# Designing a minibinder against a bacterial GFA family protein

The target is a bacterial protein of the GFA family, or possibly one domain of it.

Target sequence: MATGGCLCGAVRYEVNGPLRDVLLCHCVECRRWHGHVSASTAVTRDDLVLTQDRGLRWFRSPGSDAGARRGFCVECGSSLFWDAPGRATISIAAGTLDGRTGLRLAGHWYVSEASDYYELPDDGLPHHERSGAREGRATTAS

Starting binder, a 72-residue helical design: GAEEFYRNHPELRKAFKKAFWLFLVNEMGLSLEEADKIFEMSDEEFIEALAEYASEEDEREFFEEARKALLA

Computed backbone of the complex, before any changes:
Amino acid sequence: MATGGCLCGAVRYEVNGPLRDVLLCHCVECRRWHGHVSASTAVTRDDLVLTQDRGLRWFRSPGSDAGARRGFCVECGSSLFWDAPGRATISIAAGTLDGRTGLRLAGHWYVSEASDYYELPDDGLPHHERSGAREGRATTAS
Amino acid sequence: GAEEFYRNHPELRKAFKKAFWLFLVNEMGLSLEEADKIFEMSDEEFIEALAEYASEEDEREFFEEARKALLA
Repeated sequence: MATGGCLCGAVRYEVNGPLRDVLLCHCVECRRWHGHVSASTAVTRDDLVLTQDRGLRWFRSPGSDAGARRGFCVECGSSLFWDAPGRATISIAAGTLDGRTGLRLAGHWYVSEASDYYELPDDGLPHHERSGAREGRATTAS
Repeated sequence: GAEEFYRNHPELRKAFKKAFWLFLVNEMGLSLEEADKIFEMSDEEFIEALAEYASEEDEREFFEEARKALLA
């Protein structure tokens, strides 16, 4: 079980299931929202439990094909969640997790949208033009 | 194998799907958009998808790790 929340405590949560490793998103919307790239993990919705929601507000991302919304704390401004309707999982800002996470940075999304104020790292991780593989591997009929 | 384990342990099916989801996103690099679809499948749809989704080698690797985690 992991826990986390915003800077001020008006939004708190528990995670009671597996968390995906962390991916950085370089898209323009993420950079505008976060003031730089996002760093997110993900969990199934039934494993995310809000223990304090007093500060939680949602902002619907303009122009999102998925109809996504961003969860943030209205009191301190911390970004916590990215949520697309109809998906079984929800994304969590990795920096809002308490303590040691056991997670690793595993890759980068939307790398062509990176800004000129930084360089993409030479870290040996996958750099995707979009949000990961949609299909990637041939199924072998044997 | 993995399909038989899933069929024979109904109490572990939810946790099994989460382990497979984690394998898909961390090890296979699938997008959340694609990987999340497994949670909308019926048991029969999931069993069919599990048999078709990965090579036999990938399925064995997944099942070996998942069985250890679920039975620990």

The site is mostly loops, with some strand and helix. It includes target residues Pro18 to Asp21, Ala42, Thr44, Asp46, Asp47, Arg87 to Thr89 and the C-terminal stretch. The starting binder meets it mainly through helices 2 and 3.

All structures and binding outcomes here are computed, not measured. Each variant makes replacements in the baseline, the best binder so far.

## 1. If I introduce Leu30Ile + Leu32Asp + Ala49Val, does binding go down?

Result: No, predicted binding rises, and this becomes the baseline. On helix 3, Leu32 lay against target Ala42, whereas Asp32 forms a salt bridge with target Arg20. The pose shifts, bringing binder Trp21 against Arg20 too. Ile30 (loop) and Val49 (helix 4) only graze the target. The charge pairing plausibly helps, though it is not isolated.

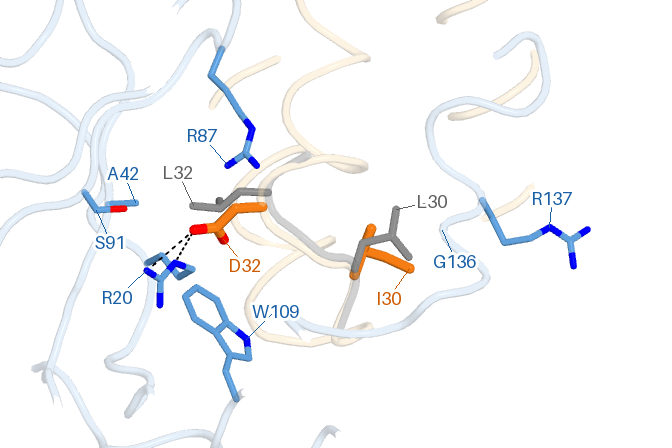
Leu32Asp and Leu30Ile near target Arg20, Ala42 and Gly136, with old side chains gray, new ones orange and target residues blue. Here and below, any dashes link polar atoms that lie close in one sampled model; the description keeps to bonds found in a majority of the models.

## 2. Is Lys18Asn + Ala35Leu + Lys37Glu + Glu40Asp better, worse or equivalent?

Result: Much worse in the prediction, with no reliable placement. Lys18 on helix 2 lies along target Pro18 and Thr44 and pairs with Asp46 and Asp47. Short, neutral asparagine cannot form those salt bridges. The other positions, on helix 3, had little or no contact.

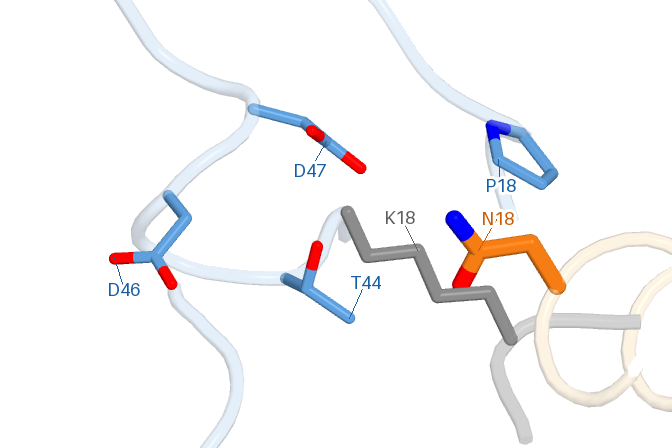
Lys18Asn with target Pro18, Thr44, Asp46 and Asp47.

## 3. Before ordering Ile30Leu + Glu33Gly + Asp36Asn + Glu40Ser, should I expect better or worse binding?

Result: Worse; predicted binding plunges and the pose is uncertain. On helix 3, Glu33 rests against target Arg87, and Asp36 hydrogen-bonds to target Thr89. Removing acids near an arginine may hurt, as may helix-loosening glycine.

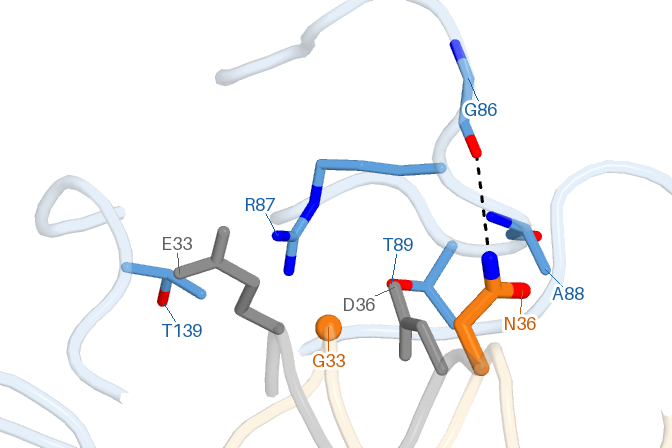
Asp36Asn and Glu33Gly with target Arg87, Ala88 and Thr89.

## 4. Does Glu33Tyr + Glu34Gly + Met41Gln cost any binding?

Result: Yes, predicted binding falls. Tyr33 gives up target Arg87 and only brushes Glu135, Gly34 stays peripheral, and loop position 41 remains uninvolved. Binder Asp32 gains a salt bridge with Arg87, but Asp36 loses touch with target Ala88. Helix 3 may be less well seated.

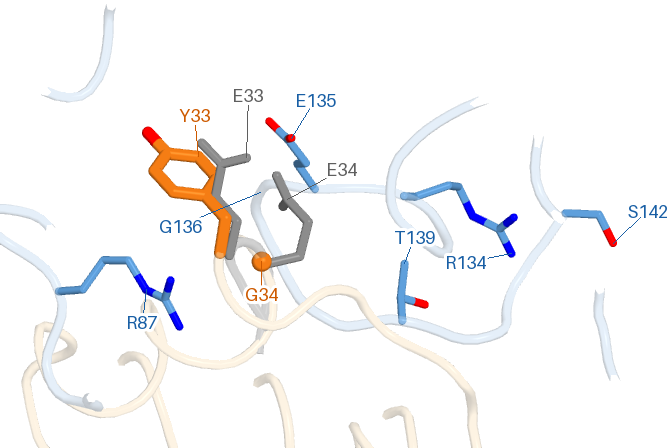
Glu33Tyr and Glu34Gly with target Arg87, Glu135 and Gly136.

## 5. Tighter or looser after Leu22Arg + Asn26Ala + Lys37Asp + Met41Leu?

Result: Far looser, as modelled, with no dependable pose. On helix 2, Leu22 covers target Pro18 and Asn26 hydrogen-bonds to the backbone of target Asp21. Arginine puts charge on a nonpolar contact, and alanine cannot make that bond. Either could explain the loss.

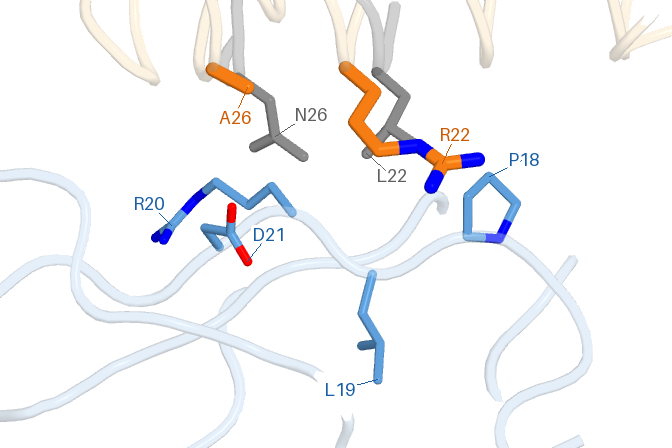
Leu22Arg and Asn26Ala beside target Pro18 to Asp21.

## 6. Which way does Lys18Pro + Glu33Gln + Glu40Ala + Glu45Lys push binding?

Result: Steeply downward in the prediction, leaving the placement unresolved. Proline removes the binder's bridges to target Asp46 and Asp47 and probably distorts helix 2. Gln33 also removes a negative charge beside target Arg87.

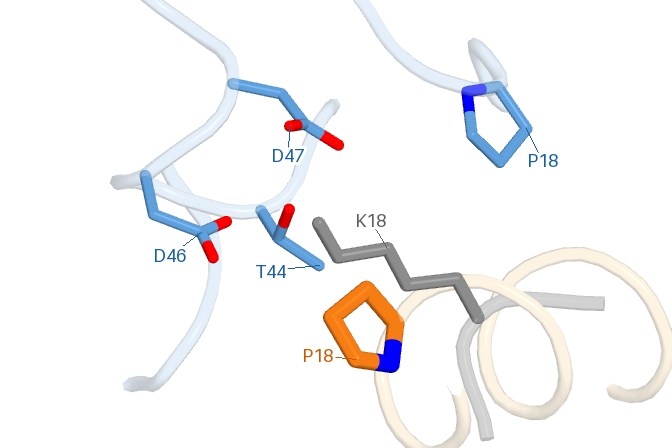
Lys18Pro overlaid on the earlier pose, with target Asp46 and Asp47.

## 7. If I introduce Lys18Met + Asp32Glu + Phe39Val, does binding drop?

Result: Yes, predicted binding drops sharply, and no trustworthy pose emerges. Methionine approximates lysine's length without its charge. Glu32 lengthens the acid facing target Arg20, while Val39 on helix 3 lacks the ring that covered target Thr44 and Ala88. Any of these could be responsible.

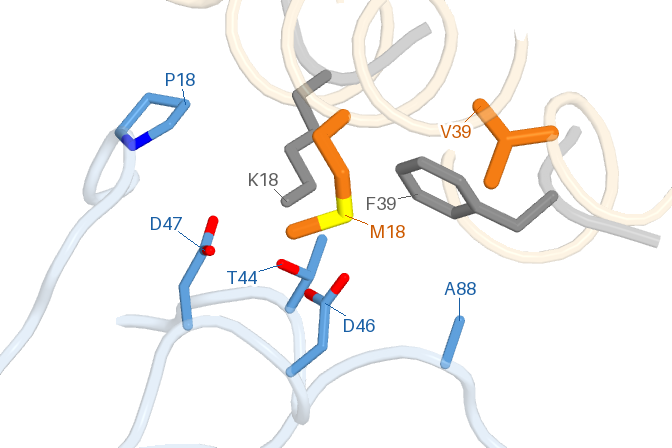
Lys18Met and Phe39Val overlaid on the earlier pose, with target Thr44, Asp46, Asp47 and Ala88.

## 8. Is Lys14Phe + Glu33Asp better, worse or equivalent?

Result: A much worse predicted binder, without a settled pose. Phenylalanine cannot replace the salt bridge from Lys14, on helix 2, to target Asp46. Asp33 keeps its charge but may be too short to rest against target Arg87.

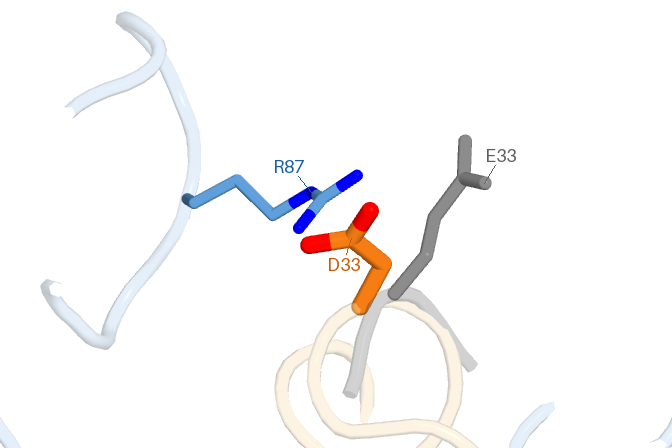
Glu33Asp overlaid on the earlier pose, with target Arg87.

## 9. Would an order of Lys18Ile + Val25Asp + Ile30Thr + Glu34Leu bring better or worse binding?

Result: Far worse is the prediction, and the docking is unclear. Position 18 again loses its charge. Asp25 on helix 2 might seem suited to target Arg20, which Val25 touches, but any benefit is invisible in this combination.

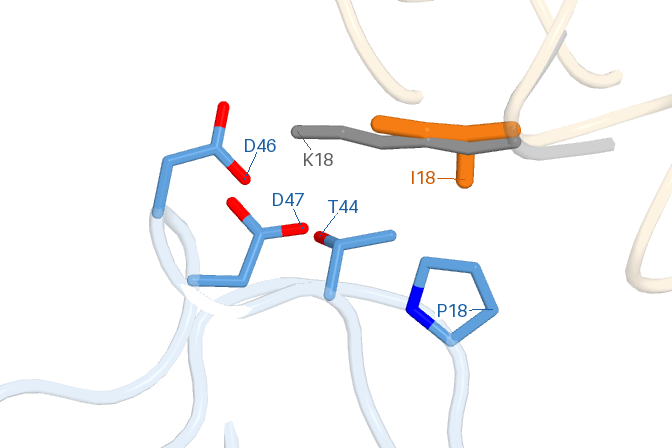
Lys18Ile overlaid on the earlier pose, with target Pro18, Asp46 and Asp47.

## 10. Does Glu33Pro + Glu34Met + Ile38Leu cost any binding?

Result: Yes, some predicted binding is lost. Pro33 still meets target Arg87, Met34 loses a faint contact with target Ala138 and Thr139, and position 38 stays off the interface. The contacts explain little; lost charge or proline strain in helix 3 may matter.

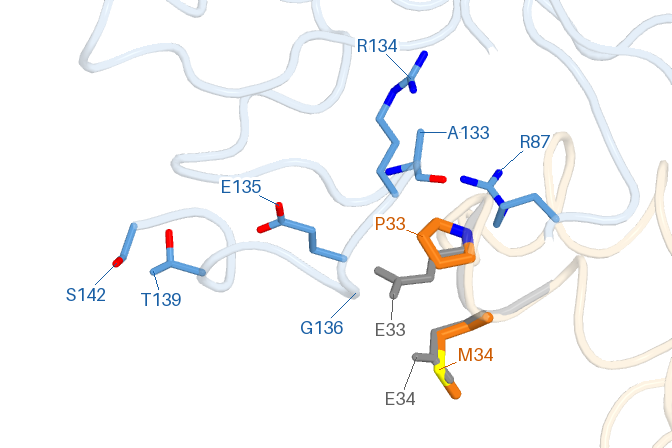
Glu33Pro and Glu34Met with target Arg87 and Thr139.

## 11. Tighter or looser after Asp32Tyr + Glu45Tyr?

Result: Much looser by prediction, with the binder's position in doubt. Glu45 on helix 4 had no stable target contact, so suspicion falls on Tyr32, a bulky neutral ring replacing the salt-bridge partner of target Arg20.

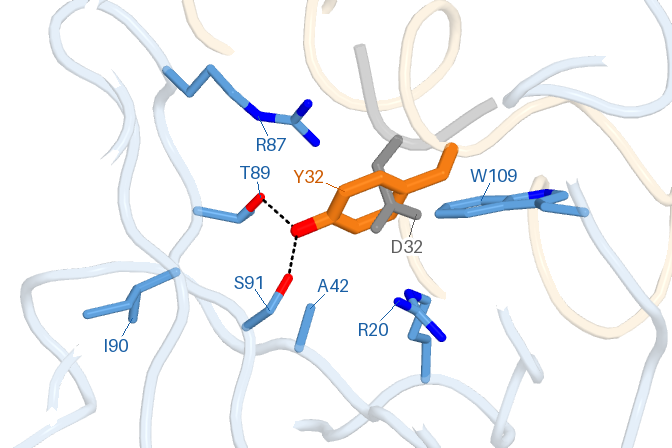
Asp32Tyr with target Arg20, Ala42 and Arg87.

## 12. Which way does Ser31Asn + Asp36Arg + Glu40Leu + Glu45Tyr push binding?

Result: Far downward in the model, which cannot place the binder reliably. Loop residue Ser31 only skims target Ser131 to Ala133. The likelier problem is Arg36, which swaps a compact hydrogen-bond partner of target Thr89 for a long positive side chain near Arg87.

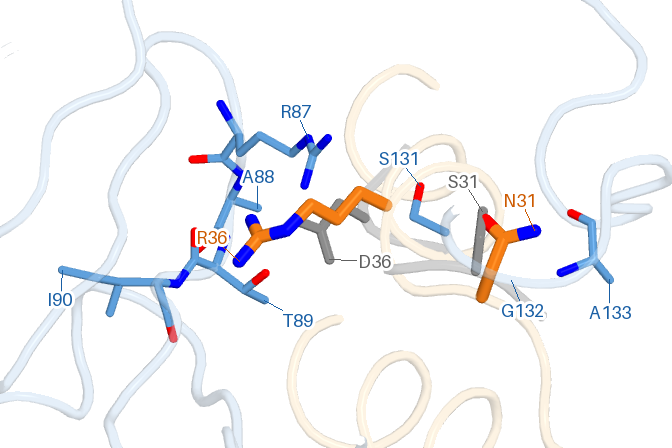
Asp36Arg and Ser31Asn overlaid on the earlier pose, with target Arg87, Thr89 and Gly132.

## 13. If I introduce Ser31Gln + Phe39Thr, does binding go down?

Result: Yes, predicted binding falls heavily, with no convincing pose. Small, polar threonine probably cannot cover target Thr44 and Ala88 as Phe39 does. Gln31 might also crowd the target loop around Gly132.

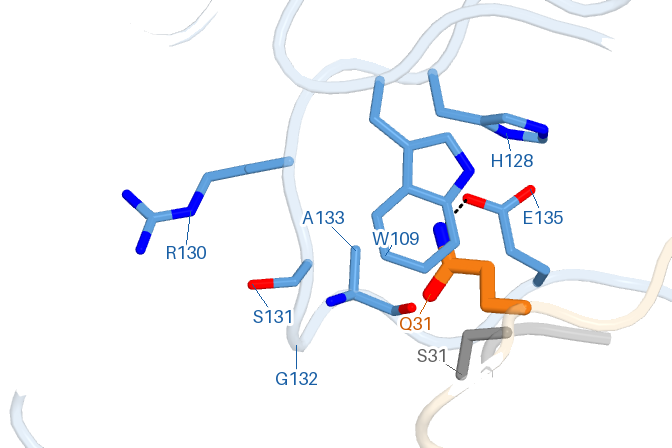
Ser31Gln with target Ser131, Gly132 and Ala133.

## 14. Is Trp21Lys + Asp36Leu + Glu40Tyr + Glu52Tyr better, worse or equivalent?

Result: Much worse, as computed, and the pose is undetermined. Trp21 on helix 2 spans target Arg20, Ala42 and Thr89; lysine removes that broad surface. Leu36 cannot make aspartate's hydrogen bonds, and Tyr52 on helix 4 forfeits a salt bridge with target Arg137. The blame cannot be divided.

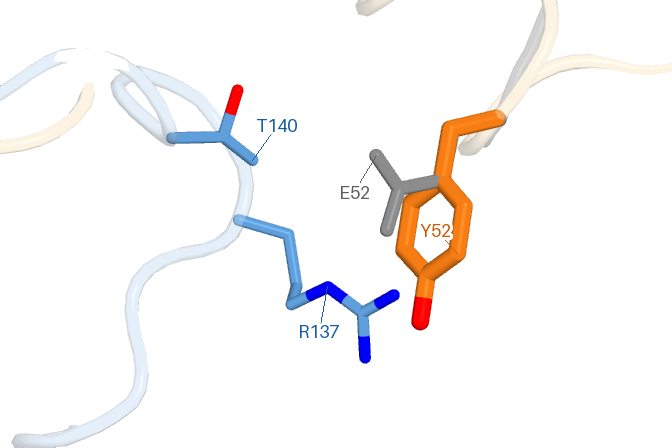
Glu52Tyr overlaid on the earlier pose, with target Arg137 and Thr140.

## 15. If I order Glu33Gln + Ala35Tyr, do I get better or worse binding?

Result: Worse; predicted binding collapses and no clear pose remains. Gln33 keeps glutamate's shape but not its charge beside target Arg87. Ala35 had no lasting target contact, so a large ring there might instead disturb the binder's own fold.

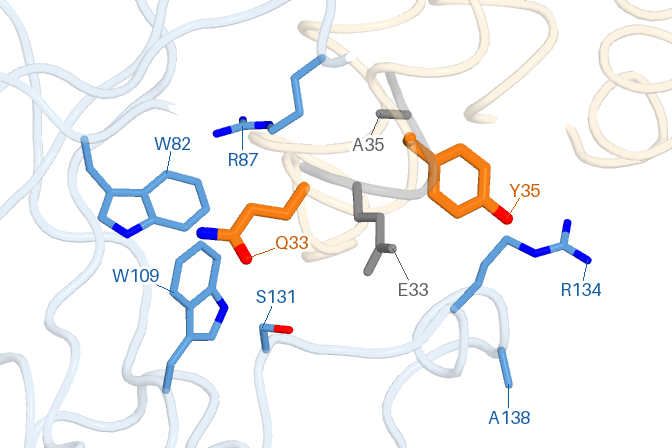
Glu33Gln and Ala35Tyr with target Arg87, Trp109 and Arg134.

## 16. Does Leu22Val + Val25Thr + Met28Arg + Gly29Lys cost any binding?

Result: No, predicted binding improves, and this becomes the baseline. Val22 and Thr25 preserve the contacts with target Pro18 and Arg20, and binder Asn26 now also meets Arg20. Arg28, on helix 2, goes from no stable contact to grazing target Ala133.

In the loop, Gly29 merely brushed that alanine. Lys29 makes a backbone-to-backbone hydrogen bond with it, lies against target Pro126 and hydrogen-bonds to the backbone of target Ala106. That reach may contribute, though it is not tested alone.

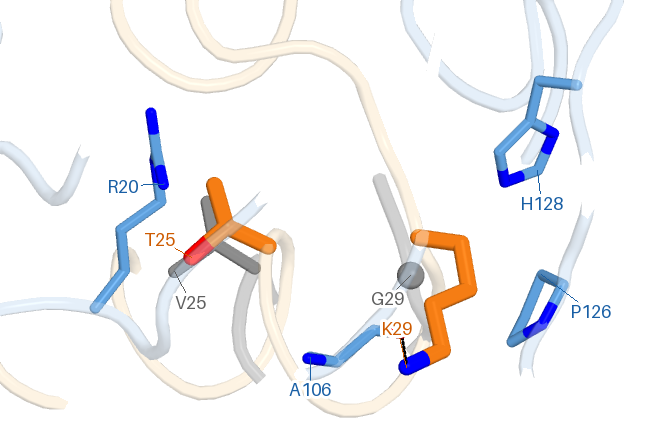
Gly29Lys and Val25Thr with target Arg20, Ala106 and Pro126.

## 17. Tighter or looser after Asp32Gln + Phe39Gln?

Result: Far looser in the prediction, with no credible placement. Gln32 cannot form a salt bridge with target Arg20, and Gln39 replaces the aromatic cover over target Thr44 and Ala88 with a polar amide. Both losses may count.

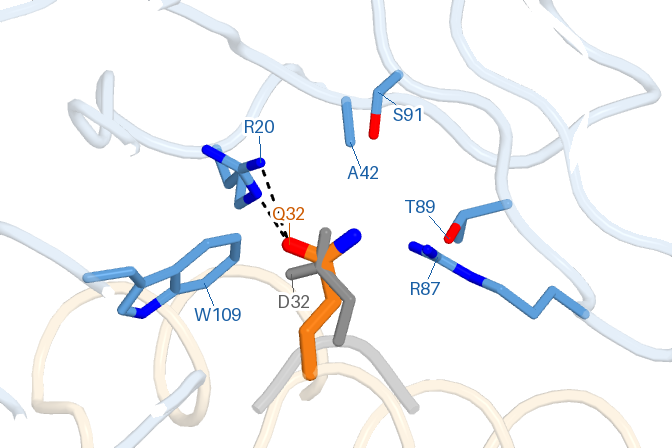
Asp32Gln with target Arg20, Ala42 and Arg87.

## 18. Which way does Lys14Arg + Glu59Phe push binding?

Result: Upward, as predicted, and both replacements are kept. In the current baseline, Lys14 no longer holds target Asp46; Arg14 restores the salt bridge, perhaps through its longer reach. Position 59 on helix 5 has no stable contact before or after. Binder Lys18, Leu24 and Arg28 also gain contacts with target Asp47, Ala138 and Ala141, respectively, so the gain may be distributed.

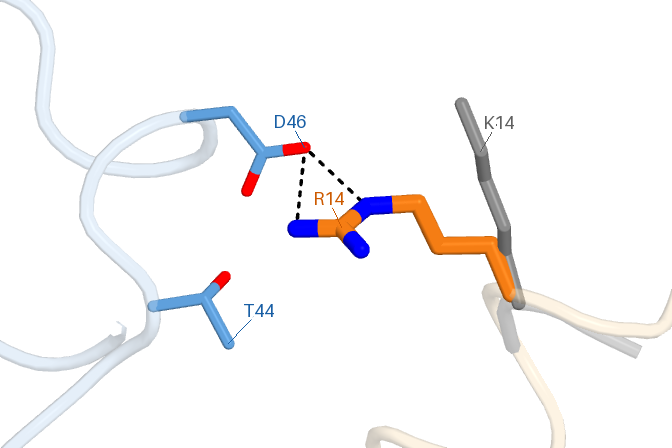
Lys14Arg with target Thr44 and Asp46.

## What this target wants

The best design combines variants 1, 16 and 18. Its modelled interface is confident, and its predicted binding is far better than the starting binder's.

Final sequence: GAEEFYRNHPELRRAFKKAFWVFLTNERKISDEEADKIFEMSDEEFIEVLAEYASEEDFREFFEEARKALLA

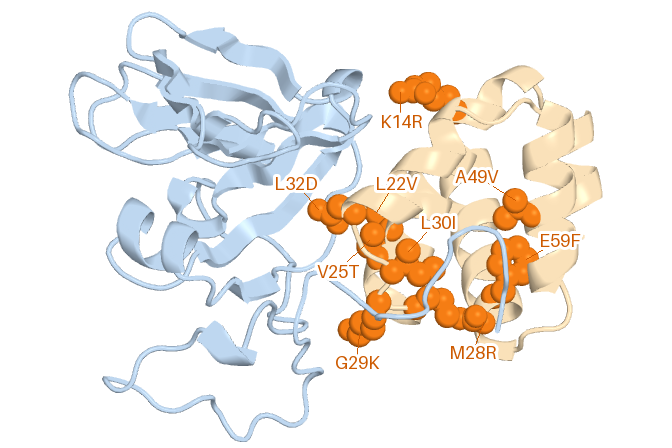
The final complex, with the target pale blue, the binder pale orange and side chains that differ from the start as orange spheres.

Every variant combines replacements, so preferences at single positions are inferences. On helix 2, the predictions favor long positive side chains, Arg14 and Lys18, facing target Asp46 and Asp47. On helix 3 they favor acids: Asp32 for target Arg20, Glu33 for Arg87, and Asp36 for Arg87 and Thr89.

They also favor aromatic Trp21 and Phe39 over the target surface around Ala42, Thr44, Ala88 and Thr89, and a nonpolar residue at 22 against target Pro18. Asn26 and Lys29 supply hydrogen bonds to the target's backbone, while binder Arg28, Glu34 and Tyr53 do the same along its C-terminal stretch.

The predictions disfavor variants that neutralize the key charges, shrink the aromatic anchors, or put proline or glycine into the binding helices. Even the conservative Asp32Glu and Glu33Asp appear only in much weaker predicted binders, so length may matter alongside charge.